# Fitting a nanobody to an ArnR1-like winged helix domain

An arginine projects from a helix of the target, its charged tip next to a patch of hydrophobic side chains. The target is an ArnR1-like winged helix-turn-helix domain-containing protein from the TACK group, and the binder is a 118-residue nanobody. Nothing here is tested at the bench: structures and effects on binding are all computed.

Target sequence, possibly one domain of the protein: MKYRSRTDITAQILEAANGGVTKTKIMYKAFLSYAQLKEYLTVLVENKLLEYIEGEQIYKTTDKGNRFLKIYNQIGEYVAPDLEK

Starting nanobody: QVKLEESGGGLVQAGGSLRLSCAASGSISSANAVGWFRQAPGKEREFVADIILVGGKTYYADSVKGRFTIYRDNYKNTVYLQMNSLKPEDTAVYYCNALNLQLFDDYWGQGTQVTVSS

Structure prediction before any mutation:
């Protein structure tokens, strides 16, 4: 895929962080630059899709984040996926 | 942008029923899902029920399954929560929430108080 939407990137981060993972592992699994990583982690934690567990320095997908994934997957079955520009 | 307004809260005796309404001002079709959450004093907000606007699929927290029903009225741009067999533990402020995947964001109503007396 030449381009990923913000929603696609978010879903990949939330899938990667299910069960709790480090930011470095998120960066690799979701194919992010460091700048993208910082931006998305900030936004997703602010919107409570992702939770930062300071004592363990991991990010964990919240129940809200799993709600996002559930809805994302349901809609993906019915929507044409051409996100290319 | 969707703006949400909850109504239908109040005082009810245990075993009673209430119906909460979540009226959207603006197009509810810009949201992907609408749900209900609740927060009791001193506790974190917890999920209650969800409806996915495409297809109408619903989901419930285990604590309310069989007692609560979420449904929508597309004509009135409104989502309802029918609450039956209410228990004192259901006492909380109930919030409507609309989730928009494209914005990474959700929109909250201001809440409606539900109080269940024993």
């Amino acid at each position: 895929m030449k381009y990923r939407s913000r929603t696609d990137i978010t879903a990949q981060i939330l899938e990667a962080a299910n069960g709790g993972v480090t930011k470095t592992k998120i960066m690799y699994k979701a194919f992010l630059s460091y700048a993208q990583l910082k931006e998305y982690l900030t936004v997703l934690v602010e919107n409570k899709l992702l939770e930062y567990i300071e004592g363990e320095q991991i990010y964990k997908t919240t129940d809200k984040g799993n709600r996002f994934l559930k809805i994302y997957n349901q809609i993906g079955e019915y929507v044409a996926p051409d996100l290319e520009k | 942008q969707v703006k949400l307004e909850e109504s239908g809260g109040g005082l009810v005796q245990a075993g009673g029923s209430l119906r909460l309404s979540c009226a959207a001002s603006g197009s509810i079709s810009s949201a992907n899902a609408v749900g209900w959450f609740r927060q009791a004093p001193g506790k974190e907000r917890e999920f209650v029920a969800d409806i996915i606007l495409v297809g109408g699929k619903t989901y419930y927290a285990d604590s309310v399954k069989g007692r609560f029903t979420i449904y929508r009225d597309n004509y009135k741009n409104t989502v309802y929560l029918q609450m039956n067999s209410l228990k004192p533990e259901d006492t909380a402020v109930y919030y409507c929430n609309a989730l928009n995947l494209q914005l990474f964001d959700d929109y909250w109503g201001q809440g409606t108080q539900v109080t269940v007396s024993s």

Numbering runs sequentially along each chain, without an antibody scheme. Residues belong to the binder unless marked as the target's.

At the start, Phe37, Asp50, Asn97 and Leu99 surround that arginine, target Arg67, while the binding loops CDR1, CDR2 and CDR3 cover the nearby surface. Each round alters the working design, the best one so far.

## Round 1

Val54 in CDR2 rests on target Tyr78. In CDR3, Leu103 has no steady partner, Phe104 meets target Arg6, Thr10 and Val43, and Asp105 grazes target Asn47. How does a variant with Val54→Ala, Leu103→Gly, Phe104→Ala and Asp105→Ala compare with the start in predicted affinity?

Prediction: It matches the start closely, and the swaps are dropped.

Ala104 makes a backbone hydrogen bond to target Asn47, which Gly103 brushes, while the other new alanines lack steady contacts. The large ring at 104 appears dispensable.

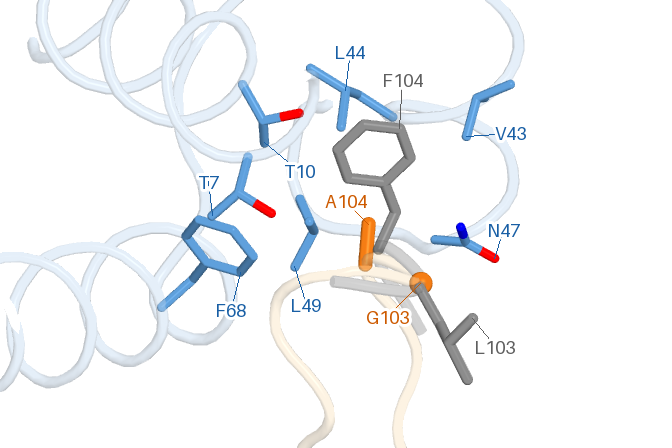
Phe104→Ala and Leu103→Gly near target Thr10, Val43 and Asn47, with old side chains gray, new ones orange and target residues blue. These views use one predicted model apiece and draw its polar contacts as dashes; the text counts only contacts that most of the models share.

## Round 2

Leu101 in CDR3 nestles against target Thr7, Phe68, Ile71 and Tyr72, and Phe104 against target Arg6, Thr10 and Val43. What do Leu101→Ser and Phe104→Gln do to modelled binding strength?

Prediction: It decreases.

No reliable binding arrangement emerges. Making both hydrophobic residues polar may leave too little nonpolar surface to bury, though neither swap is isolated.

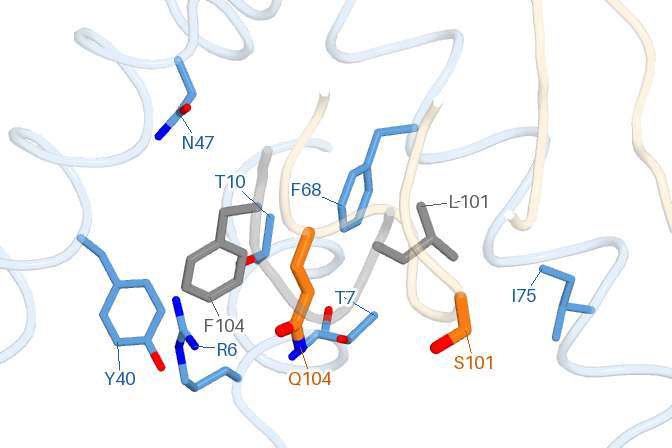
Phe104→Gln and Leu101→Ser, overlaid on the earlier pose, near target Thr7, Thr10 and Phe68.

## Round 3

Val34 and Gly35 in CDR1 skim target Arg67, while Leu101 and Phe104 hold the same hydrophobic contacts. Do Val34→Ala, Gly35→Ser, Leu101→Ile and Phe104→Leu improve predicted recognition?

Prediction: No, recognition worsens.

The complex is too uncertain to read contacts from. Both CDR3 replacements remain hydrophobic, so shape may matter, or the CDR1 swaps may disturb the fit.

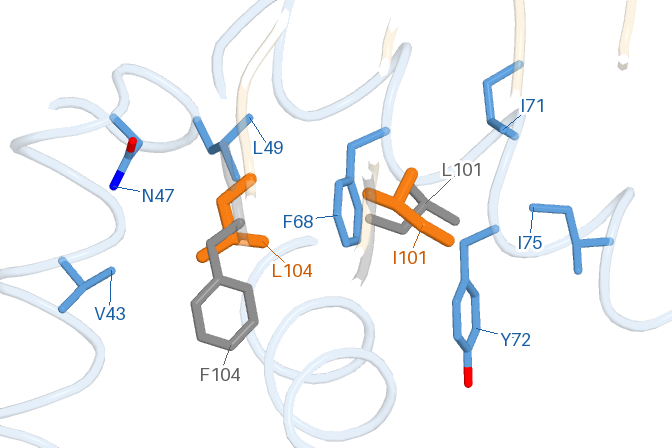
Phe104→Leu and Leu101→Ile near target Leu49, Phe68 and Ile71.

## Round 4

Lys57 in CDR2 leans on target Gln74, and Leu99 in CDR3 on target Arg67. Is predicted binding lost with Lys57→Val and Leu99→Phe?

Prediction: No, it strengthens, and both swaps enter the working design.

Val57 has no steady partner here, but Phe99 reaches target Lys64, Phe68 and Ile71. Its broad ring plausibly covers the helix better, although removing a positive charge near this basic surface could also help.

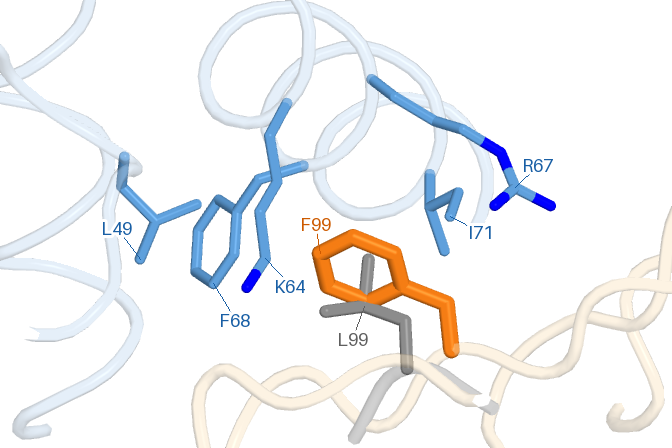
Leu99→Phe among target Lys64, Arg67, Phe68 and Ile71.

## Round 5

Phe104 now touches target Arg6, Thr10, Val43, Leu44, Asn47, Leu49 and Phe68. How does Phe104→Leu compare with the working design in computed affinity?

Prediction: It outperforms that design and is carried forward.

Leu104 retains only target Asn47, Leu49 and Phe68. A smaller side chain may settle more comfortably here, since touching more residues need not mean fitting better. This also suggests that round 3 suffers from its other swaps.

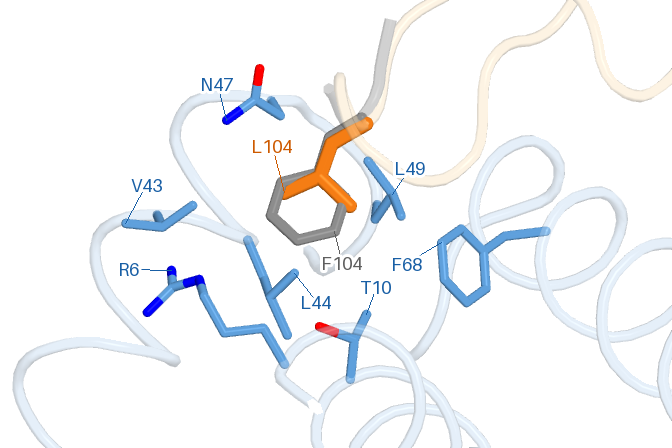
Phe104→Leu near target Thr10, Asn47, Leu49 and Phe68.

## Round 6

Tyr59 in CDR2 lies against target Lys70 and hydrogen-bonds to target Gln74. What is the impact of Tyr59→Phe on expected binding strength?

Prediction: It is essentially unaffected, and tyrosine stays.

Phe59 lacks the hydroxyl for that bond but touches both residues, so ring packing seems sufficient.

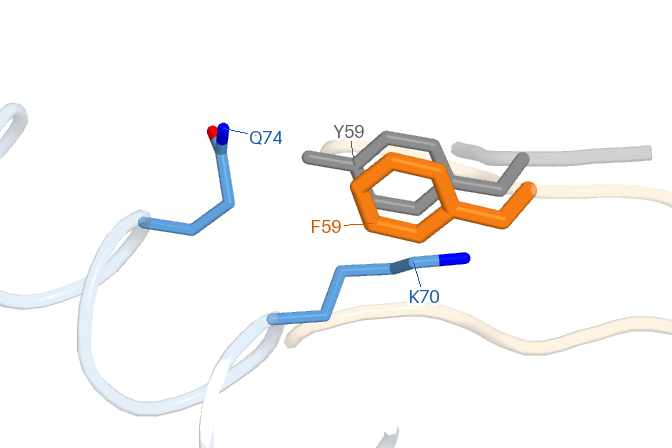
Tyr59→Phe beside target Lys70 and Gln74.

## Round 7

In CDR2, Ile52 meets target Ile71 and Gln74, and Gly55 grazes target Tyr78. Leu101 covers target Phe68, Ile71 and Tyr72, and Leu104 target Asn47, Leu49 and Phe68. Do Ile52→Trp, Gly55→Ile, Leu101→Val and Leu104→Ile improve modelled recognition?

Prediction: No, recognition worsens sharply.

The binder finds no convincing placement. Added bulk in CDR2 or branching near the CDR3 backbone could spoil the fit.

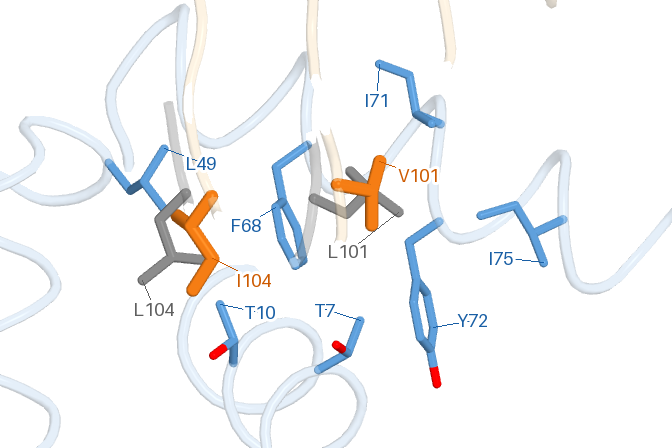
Leu104→Ile and Leu101→Val near target Leu49, Phe68 and Tyr72.

## Round 8

Gly56 in CDR2 has no lasting contact with the target. Does Gly56→Asp cost any predicted binding?

Prediction: No, it is about the same, and the swap is not kept.

Asp56 also stays clear of the target, which probably explains why its charge is tolerated.

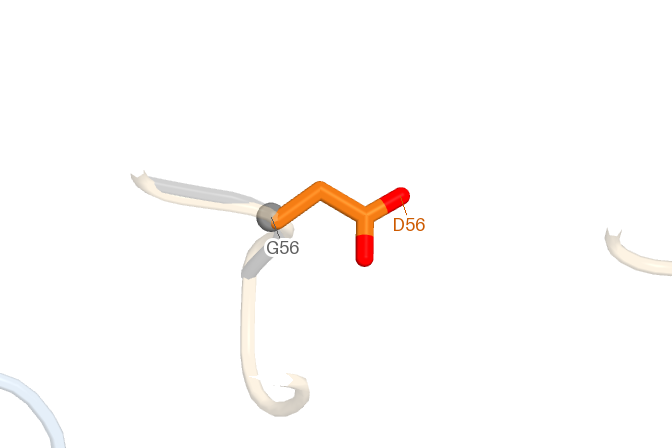
Gly56→Asp, with no target residue close enough to draw.

## Round 9

Asp50 in CDR2 forms a salt bridge with target Arg67. Asn32 touches target Ile75, Val54 target Tyr78, and Leu104 target Asn47, Leu49 and Phe68. How does predicted affinity compare after Asn32→Leu, Asp50→Trp, Val54→Thr and Leu104→Val?

Prediction: It falls far short of the working design.

No dependable complex forms in the model. Replacing the arginine's charge partner with a bulky ring is a plausible cause, but the other swaps may contribute.

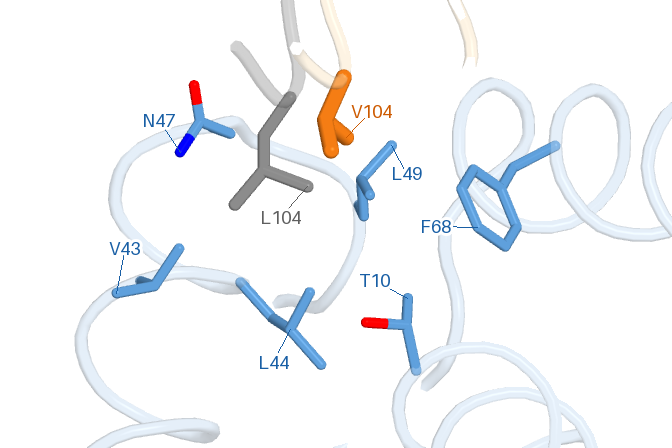
Leu104→Val near target Asn47, Leu49 and Phe68.

## Round 10

Ala33 in CDR1 touches target Ile71, while Phe99 spans target Lys64, Arg67, Phe68 and Ile71. How do Ala33→Asp and Phe99→Val affect computed binding strength?

Prediction: It decreases.

Val99 reaches only target Ile71. Asp33 gains a salt bridge to target Arg67 while Asp50 loses its own, and Ile52 shifts from target Ile71 to Ile75. The new bridge seems merely to replace the old, leaving the lost ring uncompensated.

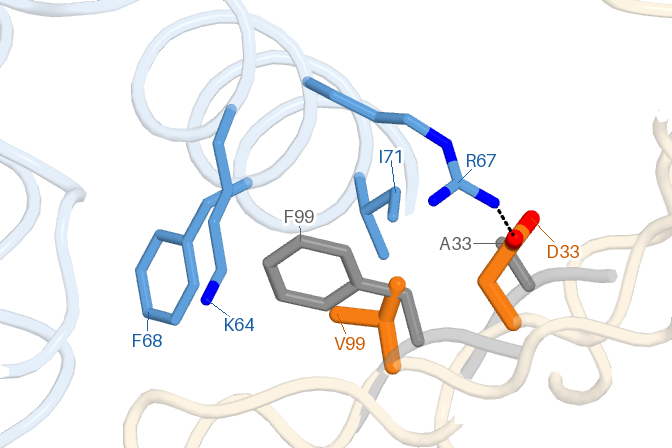
Phe99→Val and Ala33→Asp near target Arg67, Phe68 and Ile71.

## Round 11

Val54 rests on target Tyr78, Gly55 skims it, and Gly56 has no partner. Leu104 meets target Asn47, Leu49 and Phe68. Do Val54→Ala, Gly55→Asn, Gly56→Asp and Leu104→Gln improve predicted recognition?

Prediction: Yes, recognition improves, and all four are kept.

Ala54 makes only glancing contacts, but Asn55 lies against target Tyr78 and hydrogen-bonds to target Gln74. Gln104 hydrogen-bonds to target Thr10 and Asn47 while still touching target Leu49. Amides appear to suit these polar edges, though the credit cannot be divided.

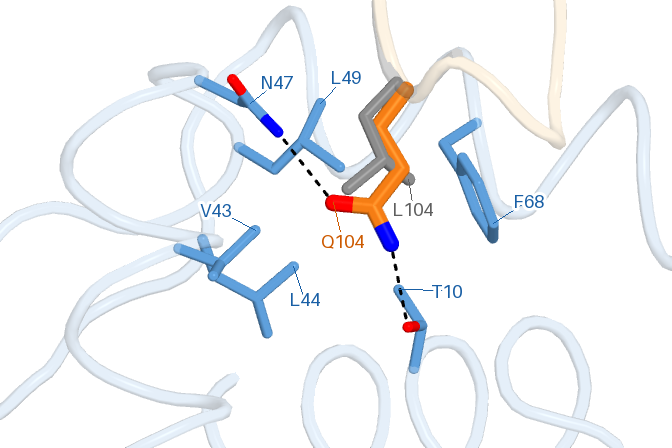
Leu104→Gln near target Thr10, Asn47 and Leu49.

## Round 12

Leu101 sits against target Phe68, Ile71 and Tyr72, and Asp106 in CDR3 forms a salt bridge with target Lys64. Is modelled binding lost with Leu101→Pro and Asp106→Arg?

Prediction: Yes, it declines steeply.

The binder's position becomes uncertain. Proline may distort the loop, and arginine may repel the target's lysine.

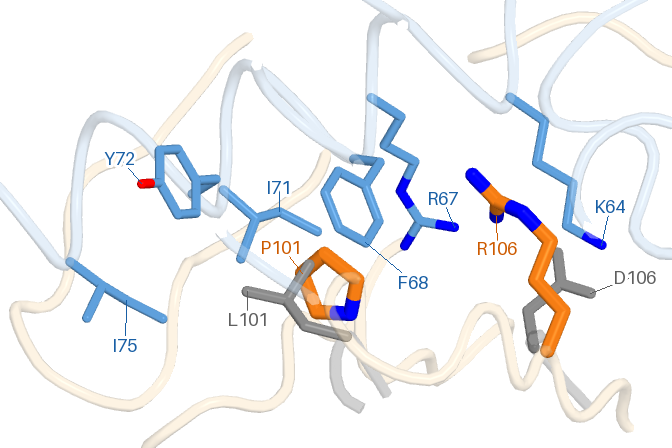
Leu101→Pro and Asp106→Arg, overlaid on the earlier pose, near target Lys64, Phe68 and Tyr72.

## Round 13

Phe99 covers target Lys64, Arg67, Phe68 and Ile71, and Asp106 pairs with that lysine. Gln102 and Leu103 brush target Thr7 and Asn47, respectively. Where do Phe99→Val, Gln102→Ser, Leu103→Ser and Asp106→Trp leave predicted affinity?

Prediction: It falls far below that of the working design.

Val99 keeps only target Ile71, and the serines offer little contact. Trp106 touches target Leu49 and Lys64, but the lysine loses its bridges to both Asp105 and Asp106. Reduced packing and lost charge pairing probably add up.

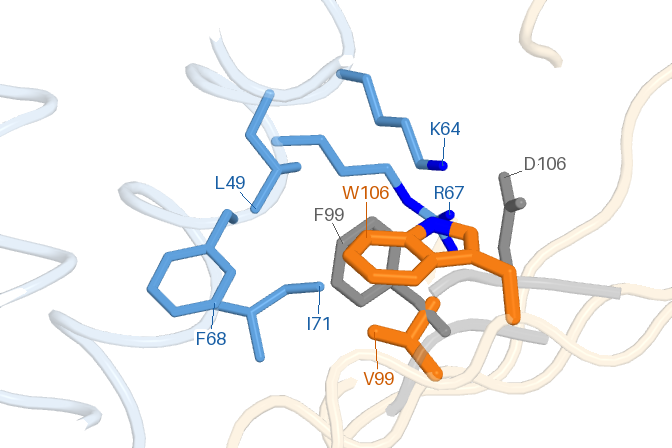
Phe99→Val and Asp106→Trp near target Leu49, Lys64 and Ile71.

## Round 14

Leu101 still contacts target Phe68, Ile71 and Tyr72. What does Leu101→Pro alone do to expected binding strength?

Prediction: It decreases greatly.

Pro101 misses target Tyr72, and Gln104 loses its hydrogen bond to target Thr10. New backbone hydrogen bonds from Ala33 and Asn97 to target Arg67 do not compensate. Proline's short reach and constrained backbone likely suit this position poorly.

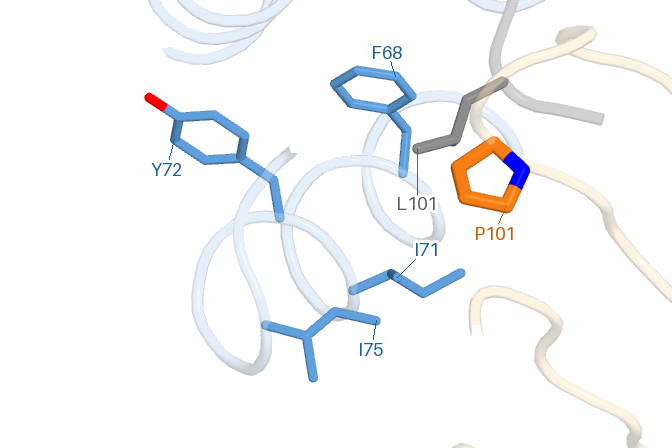
Leu101→Pro beside target Phe68, Ile71 and Tyr72.

## Round 15

Gly35 skims target Arg67, Tyr59 hydrogen-bonds to target Gln74, Phe99 covers the patch around target Phe68, and Asp105 pairs with target Lys64. Do Gly35→Val, Tyr59→Ser, Phe99→Val and Asp105→Glu improve computed recognition?

Prediction: No, recognition worsens.

Val99 loses steady contact, and Glu105 only grazes the lysine. Ser59 hydrogen-bonds to target Lys70, and Asp50 leaves target Arg67 for target Lys70 and Gln74. The interface appears to slip along the helix.

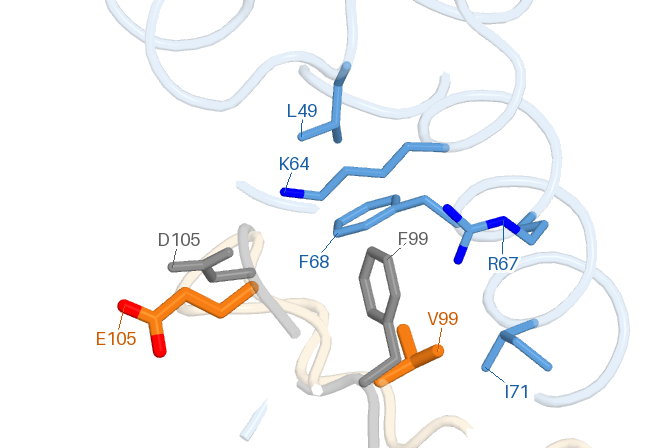
Phe99→Val and Asp105→Glu near target Lys64, Arg67 and Phe68.

## Round 16

Ile28 and Ala31 in CDR1 lack steady partners, Ile52 meets target Ile71 and Gln74, and Asp105 bridges to target Lys64. Is predicted binding lost with Ile28→Thr, Ala31→Val, Ile52→Val and Asp105→Ala?

Prediction: No, it strengthens, and this becomes the working design.

Thr28 and Val31 remain off the interface, Val52 keeps the same partners, and Ala105 gives up the salt bridge. These contacts do not explain the gain.

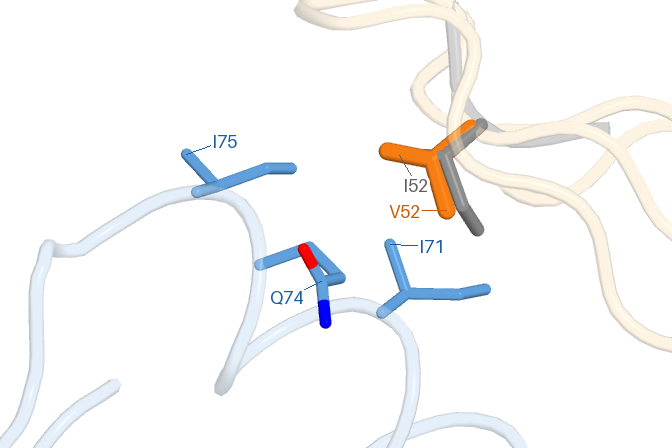
Ile52→Val beside target Ile71, Gln74 and Ile75.

## Round 17

Ala33 touches target Ile71, Val57 and Tyr59 now both meet target Gln74, and Leu103 brushes target Asn47. How does modelled affinity compare after Ala33→Pro, Val57→Ala, Tyr59→Ser and Leu103→Ile?

Prediction: It falls far short of the working design.

No trustworthy arrangement emerges. Proline may strain CDR1, while the smaller CDR2 side chains may uncover target Gln74.

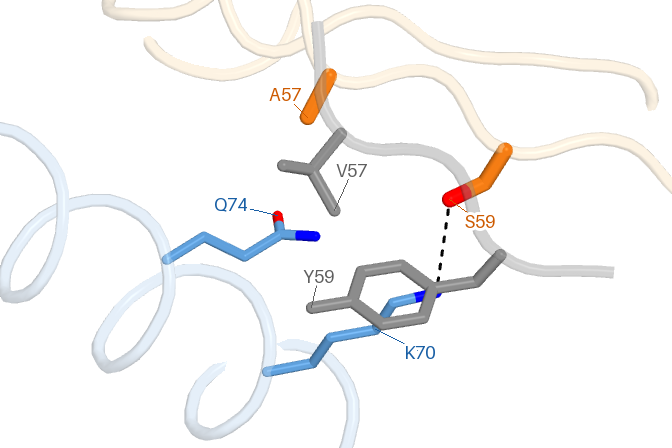
Tyr59→Ser and Val57→Ala near target Lys70 and Gln74.

## Round 18

Asn55 and Tyr59 both hydrogen-bond to target Gln74. What is the impact of Asn55→Arg and Tyr59→His on predicted binding strength?

Prediction: It hardly changes, and the working design stands.

Both bonds disappear, as does one from Asn97 to target Arg67. Arg55 and Val57 settle against target Tyr78, and His59 against target Lys70, so new packing may offset the losses.

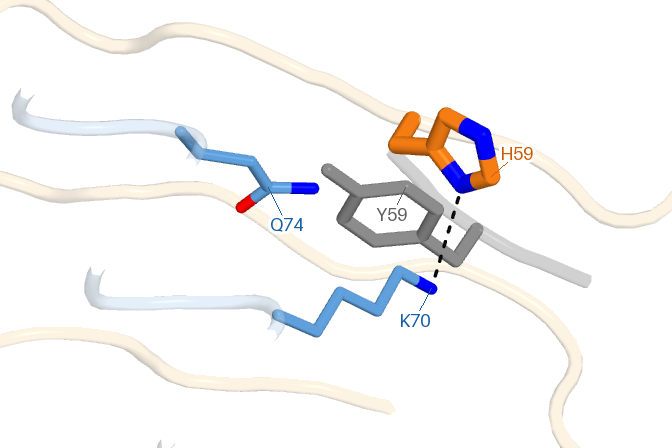
Tyr59→His beside target Lys70 and Gln74.

## What this target wants

The best design comes from round 16 and is predicted to bind far better than the start. It carries Ile28→Thr, Ala31→Val, Ile52→Val, Val54→Ala, Gly55→Asn, Gly56→Asp, Lys57→Val, Leu99→Phe, Phe104→Gln and Asp105→Ala.

Final nanobody: QVKLEESGGGLVQAGGSLRLSCAASGSTSSVNAVGWFRQAPGKEREFVADIVLANDVTYYADSVKGRFTIYRDNYKNTVYLQMNSLKPEDTAVYYCNAFNLQLQADYWGQGTQVTVSS

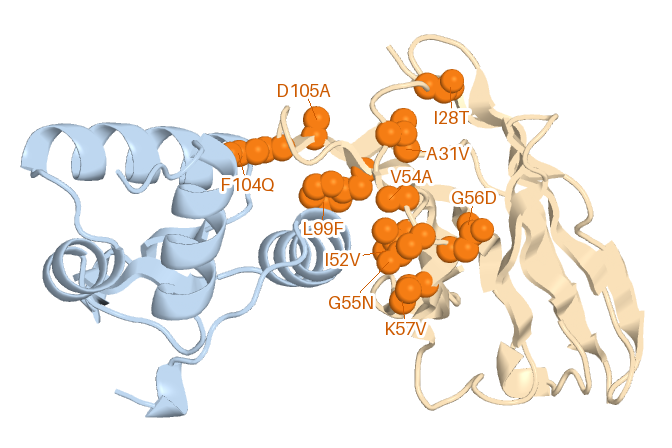
The final complex, with the target pale blue, the binder pale orange and side chains that differ from the start as orange spheres.

The predictions favor a hydrophobic center, with phenylalanine at 99 and leucine at 101 together covering target Phe68, Ile71 and Tyr72, and compact Ala33 and Val52 against target Ile71. Around it, they favor acidic partners for the basic residues: Asp50 for target Arg67, supported by Phe37 and Asn97, and Asp106 for target Lys64.

The edges are more forgiving. Leucine or glutamine serves at 104 near target Asn47, and the hydrogen bonds from Asn55 and Tyr59 to target Gln74 appear replaceable by packing.

The clearest thing to avoid is proline at 101. Every variant that replaces Leu101, Asp50 or Asp106, or puts valine at 99, is predicted to bind worse, though only the proline is tested alone.